# Shaping a minibinder against ribosome-binding factor A

The target is ribosome-binding factor A, a bacterial protein that helps the small ribosomal subunit mature.

Target sequence: MKKRADRVSQLLRQIISEAITFRWKHPHAQQITVQQVKVTDNIRSAKVYVGIMGEEVTKAEALEGLQDAVGFFKNEISQQTKLQFMPELKFIYDDTLDHADRINNLLNSIKK

The binder is a helical protein of 81 residues.

Starting design: SLEERERQRLIRRFMRELLRNLAIINSLAFDGKYEEAVKRAKEFFDSWRKEVYKHFPSEPVMDEINALEKSILNFIKVIRQ

Computed backbone of the complex, before any changes:
Amino acid sequence: MKKRADRVSQLLRQIISEAITFRWKHPHAQQITVQQVKVTDNIRSAKVYVGIMGEEVTKAEALEGLQDAVGFFKNEISQQTKLQFMPELKFIYDDTLDHADRINNLLNSIKK
Amino acid sequence: SLEERERQRLIRRFMRELLRNLAIINSLAFDGKYEEAVKRAKEFFDSWRKEVYKHFPSEPVMDEINALEKSILNFIKVIRQ
């Protein structure tokens, strides 16, 4: 049986991912992937781990946009679930996909 | 050319191996298996970078691979906190 925090984490991951994909109007939304959500045991805080593809400026703008849009995401959550308290959302950047993309580009750029 | 097709096939294989292993490492870390995630990462990158270098001896490629390994090890620490 999954713990309550784990169930909420999975639910928030789904809600936030869907909101980014279909409803959030930001120029870099399509470059953002929600990797995971981790909610504290008391459901007061949620870390949202995201990957962002693109140049350094794109990554900075996307992350700033996510943090500025916390209200939008809280509204999306409130419309789809009932939580006693709305957790504080913190977006945390994961740059591993960026490194993989750069490796691929470097390998393809080697001429023989 | 046949040589270029072989080169492209090898690059696709290396990238497929990388992405699969990154997904496994991330899954371990998010499941709370931090020591296993670190061990998997170190073992994978030690072997994989050698195979990549054997076919593509490029300093910029090795630098980026090393940066990626450092990044995933740090990300495991971030998840653990």
């Amino acid at each position: 049986m999954k713990k309550r925090a784990d169930r909420v984490s999975q639910l928030l991951r789904q809600i936030i991912s869907e909101a980014i994909t279909f409803r959030w109007k930001h120029p870099h939304a399509q470059q953002i992937t929600v990797q995971q959500v981790k909610v504290t045991d008391n459901i007061r805080s949620a870390k949202v781990y995201v990957g962002i593809m693109g140049e350094e400026v794109t990554k900075a703008e996307a992350l700033e946009g996510l943090q500025d849009a916390v209200g939008f995401f809280k509204n999306e959550i409130s419309q789809q679930t009932k939580l006693q308290f709305m957790p504080e959302l913190k977006f945390i950047y994961d740059d591993t996909l960026d490194h993989a993309d750069r490796i691929n580009n470097l390998l393809n750029s080697i001429k023989k | 050319s046949l040589e270029e097709r072989e080169r492209q096939r090898l690059i696709r294989r290396f990238m497929r191996e990388l992405l699969r292993n990154l997904a496994i490492i991330n899954s371990l870390a998010f499941d709370g298996k931090y020591e296993e995630a670190v061990k998997r990462a170190k073992e994978f990158f030690d072997s994989w970078r050698k195979e990549v270098y054997k076919h593509f001896p490029s300093e910029p490629v090795m630098d980026e691979i090393n940066a990626l390994e450092k990044s995933i090890l740090n990300f495991i620490k971030v998840i653990r906190q």

The site combines the target's C-terminal helix (T96 to I110), a strand surface (Q36, K38, K47, Y49 and I92) and the loop residues D94, D95 and K111. All structures and binding effects here are model predictions, not experimental findings.

Each step makes a change to the template, the best design so far. Changed positions belong to the binder, and the residues they touch belong to the target.

## Step 1: F75→L

F75, in helix 3, rests against Y49 and D94. Is F75→L predicted to give a stronger binder, a weaker binder or no change?

Result: A stronger binder, and the change enters the template. Leucine keeps the Y49 contact but loses D94. A smaller hydrophobic side chain may fit more comfortably here, though the contacts alone do not explain the gain.

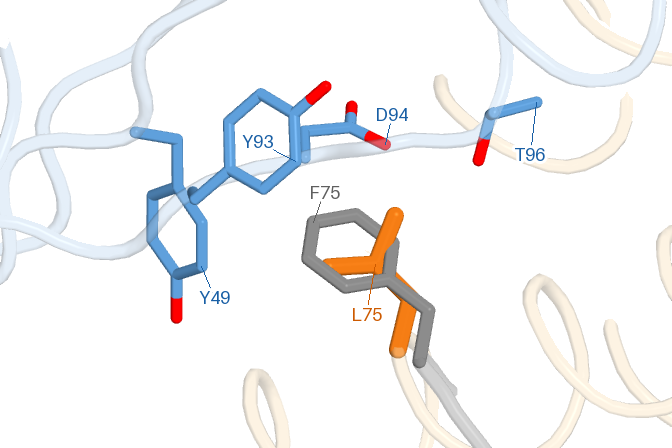
F75→L near target Y49, D94 and T96, with the old side chain gray, the new one orange and target residues blue. Each close-up shows one of several predicted models, with close polar atoms joined by dashes; the text counts only contacts that most of the models share.

## Step 2: I79→A

I79, in helix 3, also lies against Y49. Does I79→A improve complementarity with the target?

Result: No, predicted binding worsens, and I79 stays. Alanine only grazes K47 and Y49, and binder F30 loses Y49. New hydrogen bonds, from binder N26 to Q36 and from F30's backbone to K38, apparently cannot replace hydrophobic cover over the tyrosine.

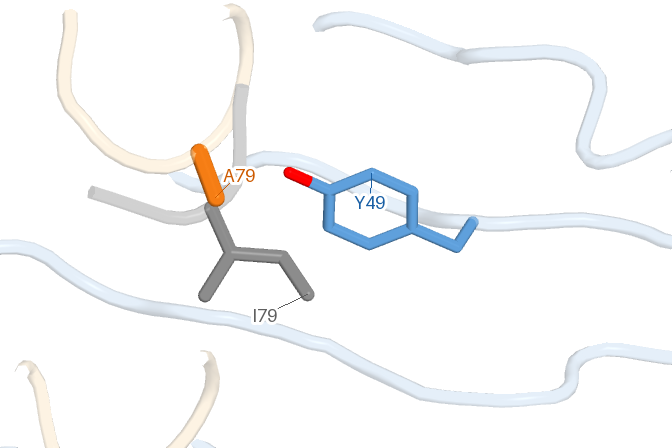
I79→A beside target Y49.

## Step 3: M15→L

M15, in helix 1, touches A100 and N104. Relative to the template, is the M15→L variant predicted to bind more tightly or more loosely?

Result: Neither, so M15 stays. Leucine keeps N104 but loses A100, and binder L68 loses I103. Methionine's reach seems dispensable.

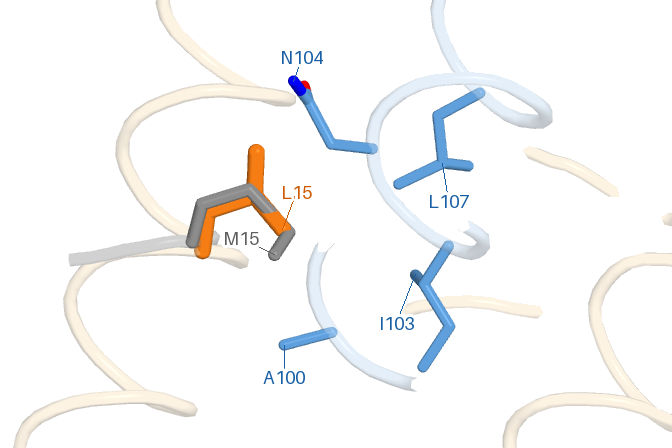
M15→L near target A100, I103, N104 and L107.

## Step 4: V52→I

V52, in helix 2, just brushes L107. Which prediction fits V52→I: stronger, weaker or unchanged binding?

Result: Weaker, and the change is dropped. Isoleucine gets no better hold on L107, while binder F30 gains K38. These contacts do not explain the loss; the extra bulk may crowd the binder's own helices.

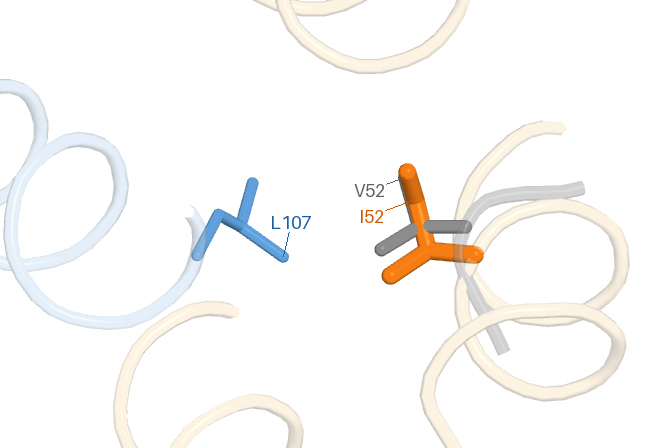
V52→I beside target L107.

## Step 5: I11→S

I11, in helix 1, sits against L107 and N108. Does I11→S improve the fit?

Result: No, predicted binding is about the same, and I11 stays. Serine trades that packing for a hydrogen bond to N108. Binder M15 gains I103 and L107, and P60 picks up L106 as E64 loses it, so neighbors may compensate.

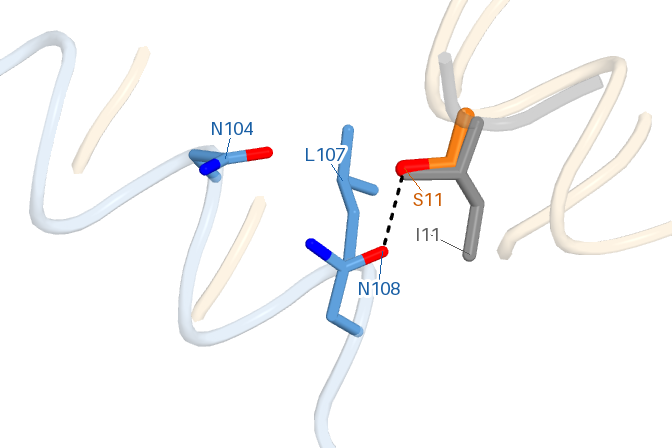
I11→S near target N104, L107 and N108.

## Step 6: L75→N

The template's L75 leans on Y49. Is the L75→N variant expected to be a tighter or a looser binder?

Result: Looser, so leucine remains. Asparagine hydrogen-bonds to D94 but leaves Y49, while binder M15 gains I103. Taken with step 1, this suggests the position suits a medium-sized nonpolar side chain against the tyrosine.

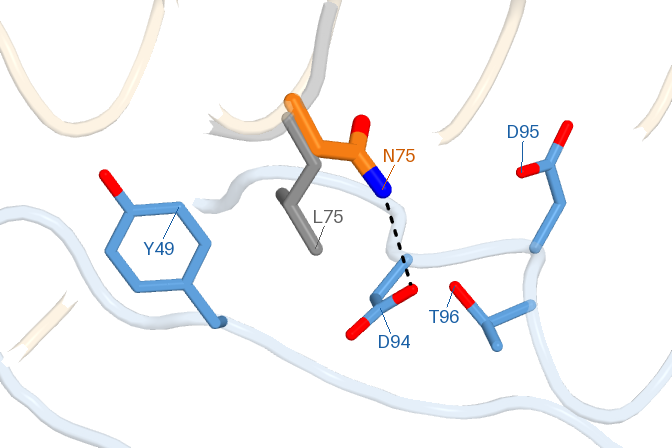
L75→N near target Y49, D94, D95 and T96.

## Step 7: V78→E

V78, in helix 3, touches Y49 and I92, with a backbone hydrogen bond to K47. Does V78→E come out as a stronger binder, a weaker binder or no change?

Result: A stronger predicted binder, and the template now carries L75 and E78. Glutamate keeps valine's contacts and adds a salt bridge with K47. Binder F30 also gains K38, and L75 gains D94. The likely benefit is charge pairing without loss of packing.

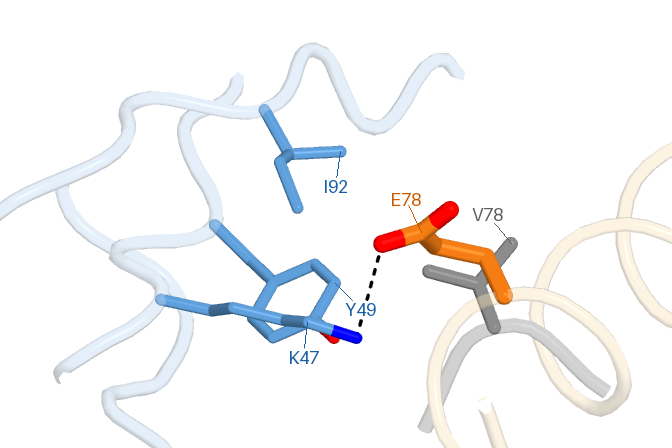
V78→E near target K47, Y49 and I92.

## Step 8: I72→M

I72, in helix 3, rests against T96. Does I72→M improve complementarity?

Result: No, predicted binding holds steady, and I72 stays. Methionine only skims T96, and binder F30 loses K38. Close packing on this threonine seems to matter little.

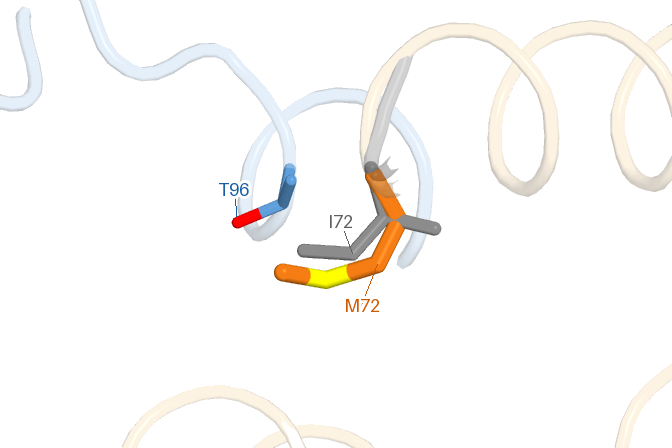
I72→M beside target T96.

## Step 9: L68→F

L68, in helix 3, meets T96, H99 and I103. Is the L68→F variant predicted to be tighter or looser than the template?

Result: Neither, so L68 stays. The ring adds A100, and binder W48 reaches I103, but binder L18 loses A100 and I72 loses T96. The extra bulk seems merely to redistribute packing.

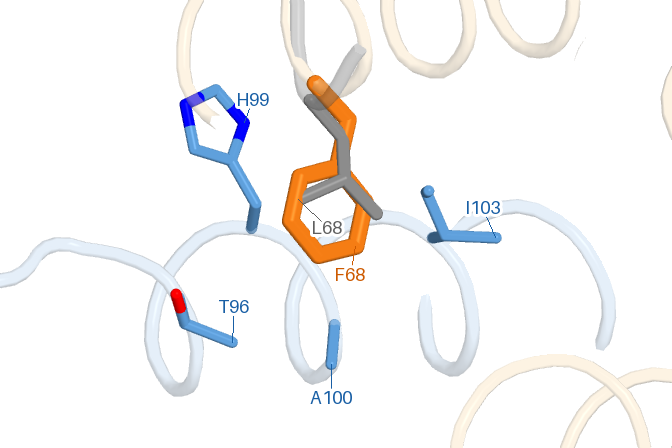
L68→F near target T96, H99, A100 and I103.

## Step 10: A67→L

A67, in helix 3, lightly touches H99. Should A67→L strengthen binding, weaken it or leave it alone?

Result: No real change is predicted, and A67 stays. Leucine does settle against H99, but the contact may be too exposed to add much.

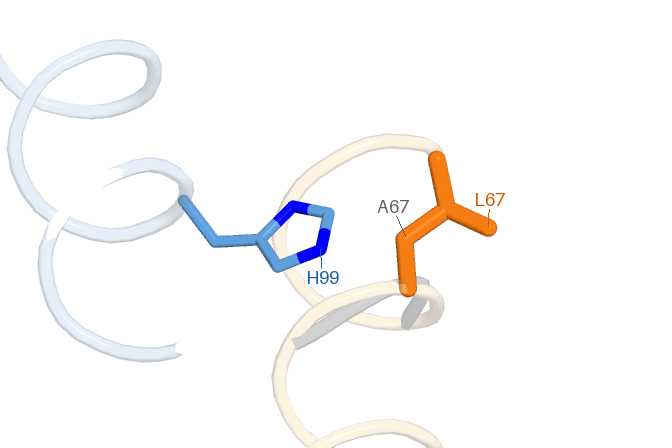
A67→L beside target H99.

## Step 11: E4→N

E4, early in helix 1, lies against K111. Does E4→N improve the interface?

Result: No, predicted binding is essentially unchanged, and E4 stays. Asparagine makes no lasting target contact, suggesting that this contact at the target's tail contributes little.

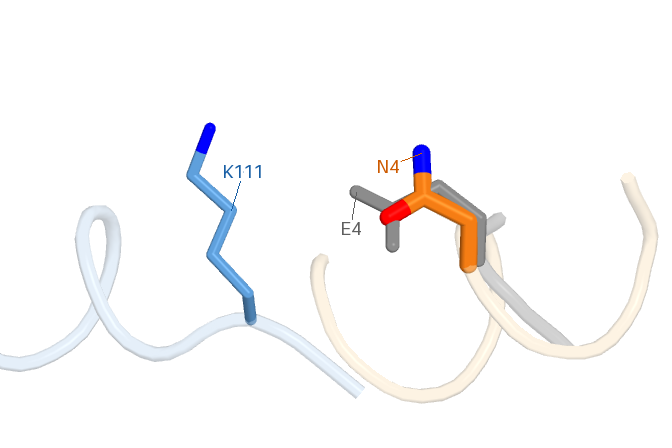
E4→N beside target K111.

## Step 12: I11→M

I11 still sits against L107 and N108. Is the I11→M variant modelled as tighter or looser?

Result: Neither, so isoleucine remains. Methionine keeps the same partners, while binder F30 loses K38. With serine also tolerated, this position looks permissive.

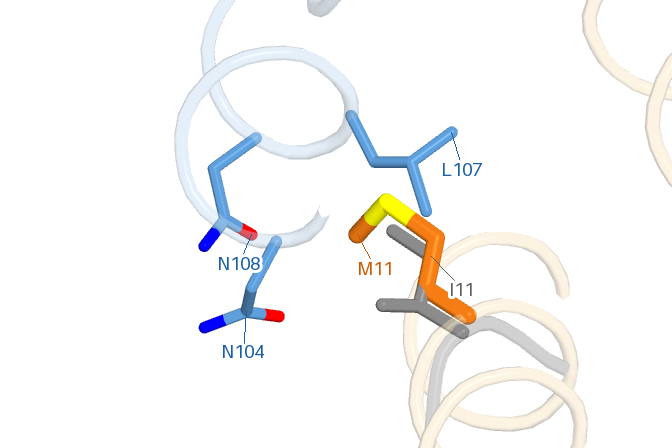
I11→M near target N104, L107 and N108.

## Step 13: M15→V

M15 again starts out touching A100 and N104. Is the prediction for M15→V stronger, weaker or unchanged binding?

Result: About unchanged, and M15 stays. Like leucine, valine keeps N104 and loses A100; binder F30 also loses K38. Shorter hydrophobic side chains seem sufficient here.

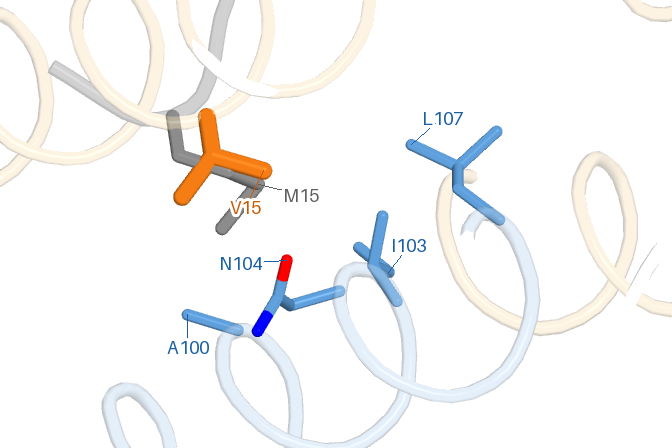
M15→V near target A100, I103, N104 and L107.

## Step 14: Q8→M

Q8, in helix 1, has no persistent contact with the target. Does Q8→M improve complementarity?

Result: No, predicted binding stays level, and Q8 remains. Methionine finds no stable partner either, which probably explains why it makes so little difference.

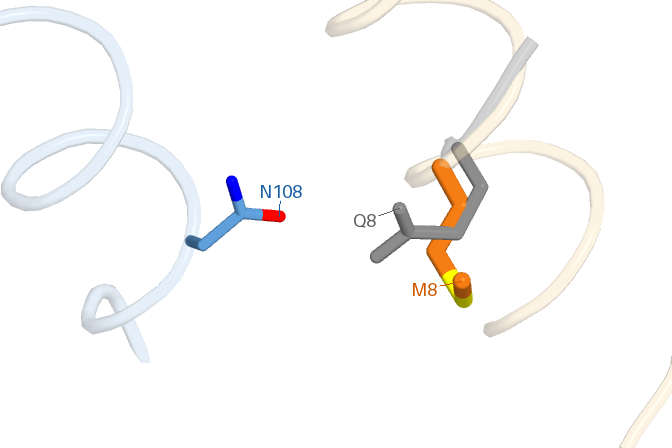
Q8→M near target N108.

## Step 15: I79→K

I79 lies against Y49 and, in this template, has a backbone hydrogen bond to K38. Is the I79→K variant expected to be tighter or looser?

Result: Far looser in the prediction, so I79 stays. Lysine still touches Y49 and hydrogen-bonds to Q36, and binder L22 gains T96. However, the bond to K38 disappears and, as with alanine, binder F30 loses Y49. Isoleucine probably supports a hydrophobic cluster around the tyrosine, and a positive charge near K38 and K47 may add repulsion.

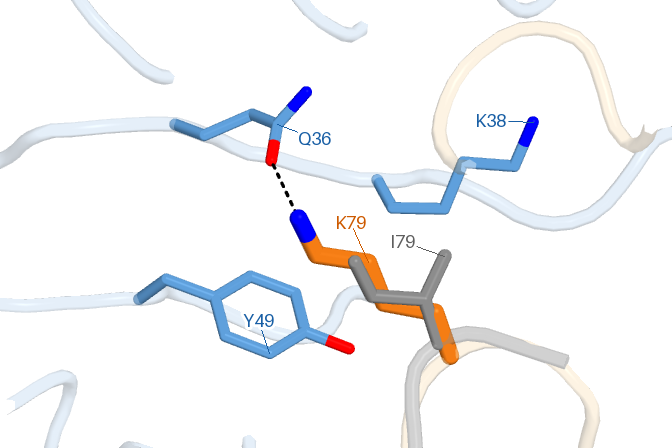
I79→K near target Q36, K38 and Y49.

## Step 16: E64→Y

E64, in helix 3, hydrogen-bonds to H99, forms a salt bridge with R102 and lies along R102, I103 and L106. Does E64→Y give a stronger binder, a weaker binder or no change?

Result: A weaker predicted binder, and E64 stays. Tyrosine keeps the packing but loses the hydrogen bond and salt bridge, while binder F56 loses I110. Those polar interactions probably matter more than added bulk.

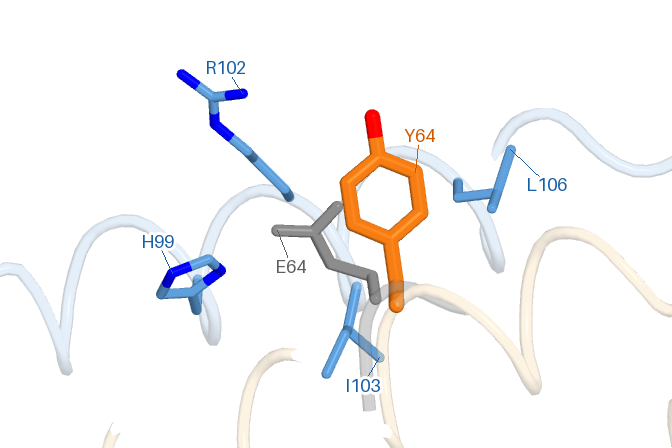
E64→Y near target H99, R102, I103 and L106.

## The final design

The best design carries F75→L and V78→E. It is predicted to bind far better than the starting design, and its interface is modelled with confidence.

Final sequence: SLEERERQRLIRRFMRELLRNLAIINSLAFDGKYEEAVKRAKEFFDSWRKEVYKHFPSEPVMDEINALEKSILNLIKEIRQ

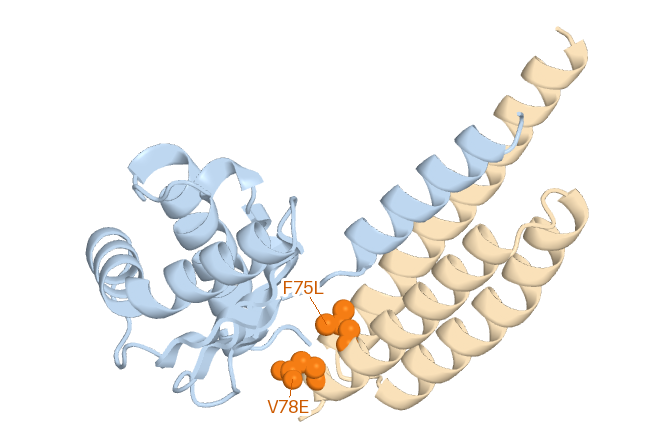
The final complex, with the target pale blue, the binder pale orange and the side chains changed by F75→L and V78→E as orange spheres.

## What this target wants

The predictions favor hydrophobic cover over target Y49, supplied by binder L75 and I79 alongside F30. They also favor glutamates facing the target's positive charges: binder E78 with K47, and E64 with R102 and nearby H99.

Along the target helix, binder I11, M15, F56, V61, I65 and L68 cover A100, I103, L106 and L107, although F56, V61 and I65 are untested. The changes tried at binder positions 4, 8, 11, 15, 67, 68 and 72 make little predicted difference.

The predictions argue against asparagine at binder position 75, isoleucine at 52, tyrosine at 64, and alanine or especially lysine at 79. Around target Y49, they favor keeping nonpolar packing over trading it for a new hydrogen bond.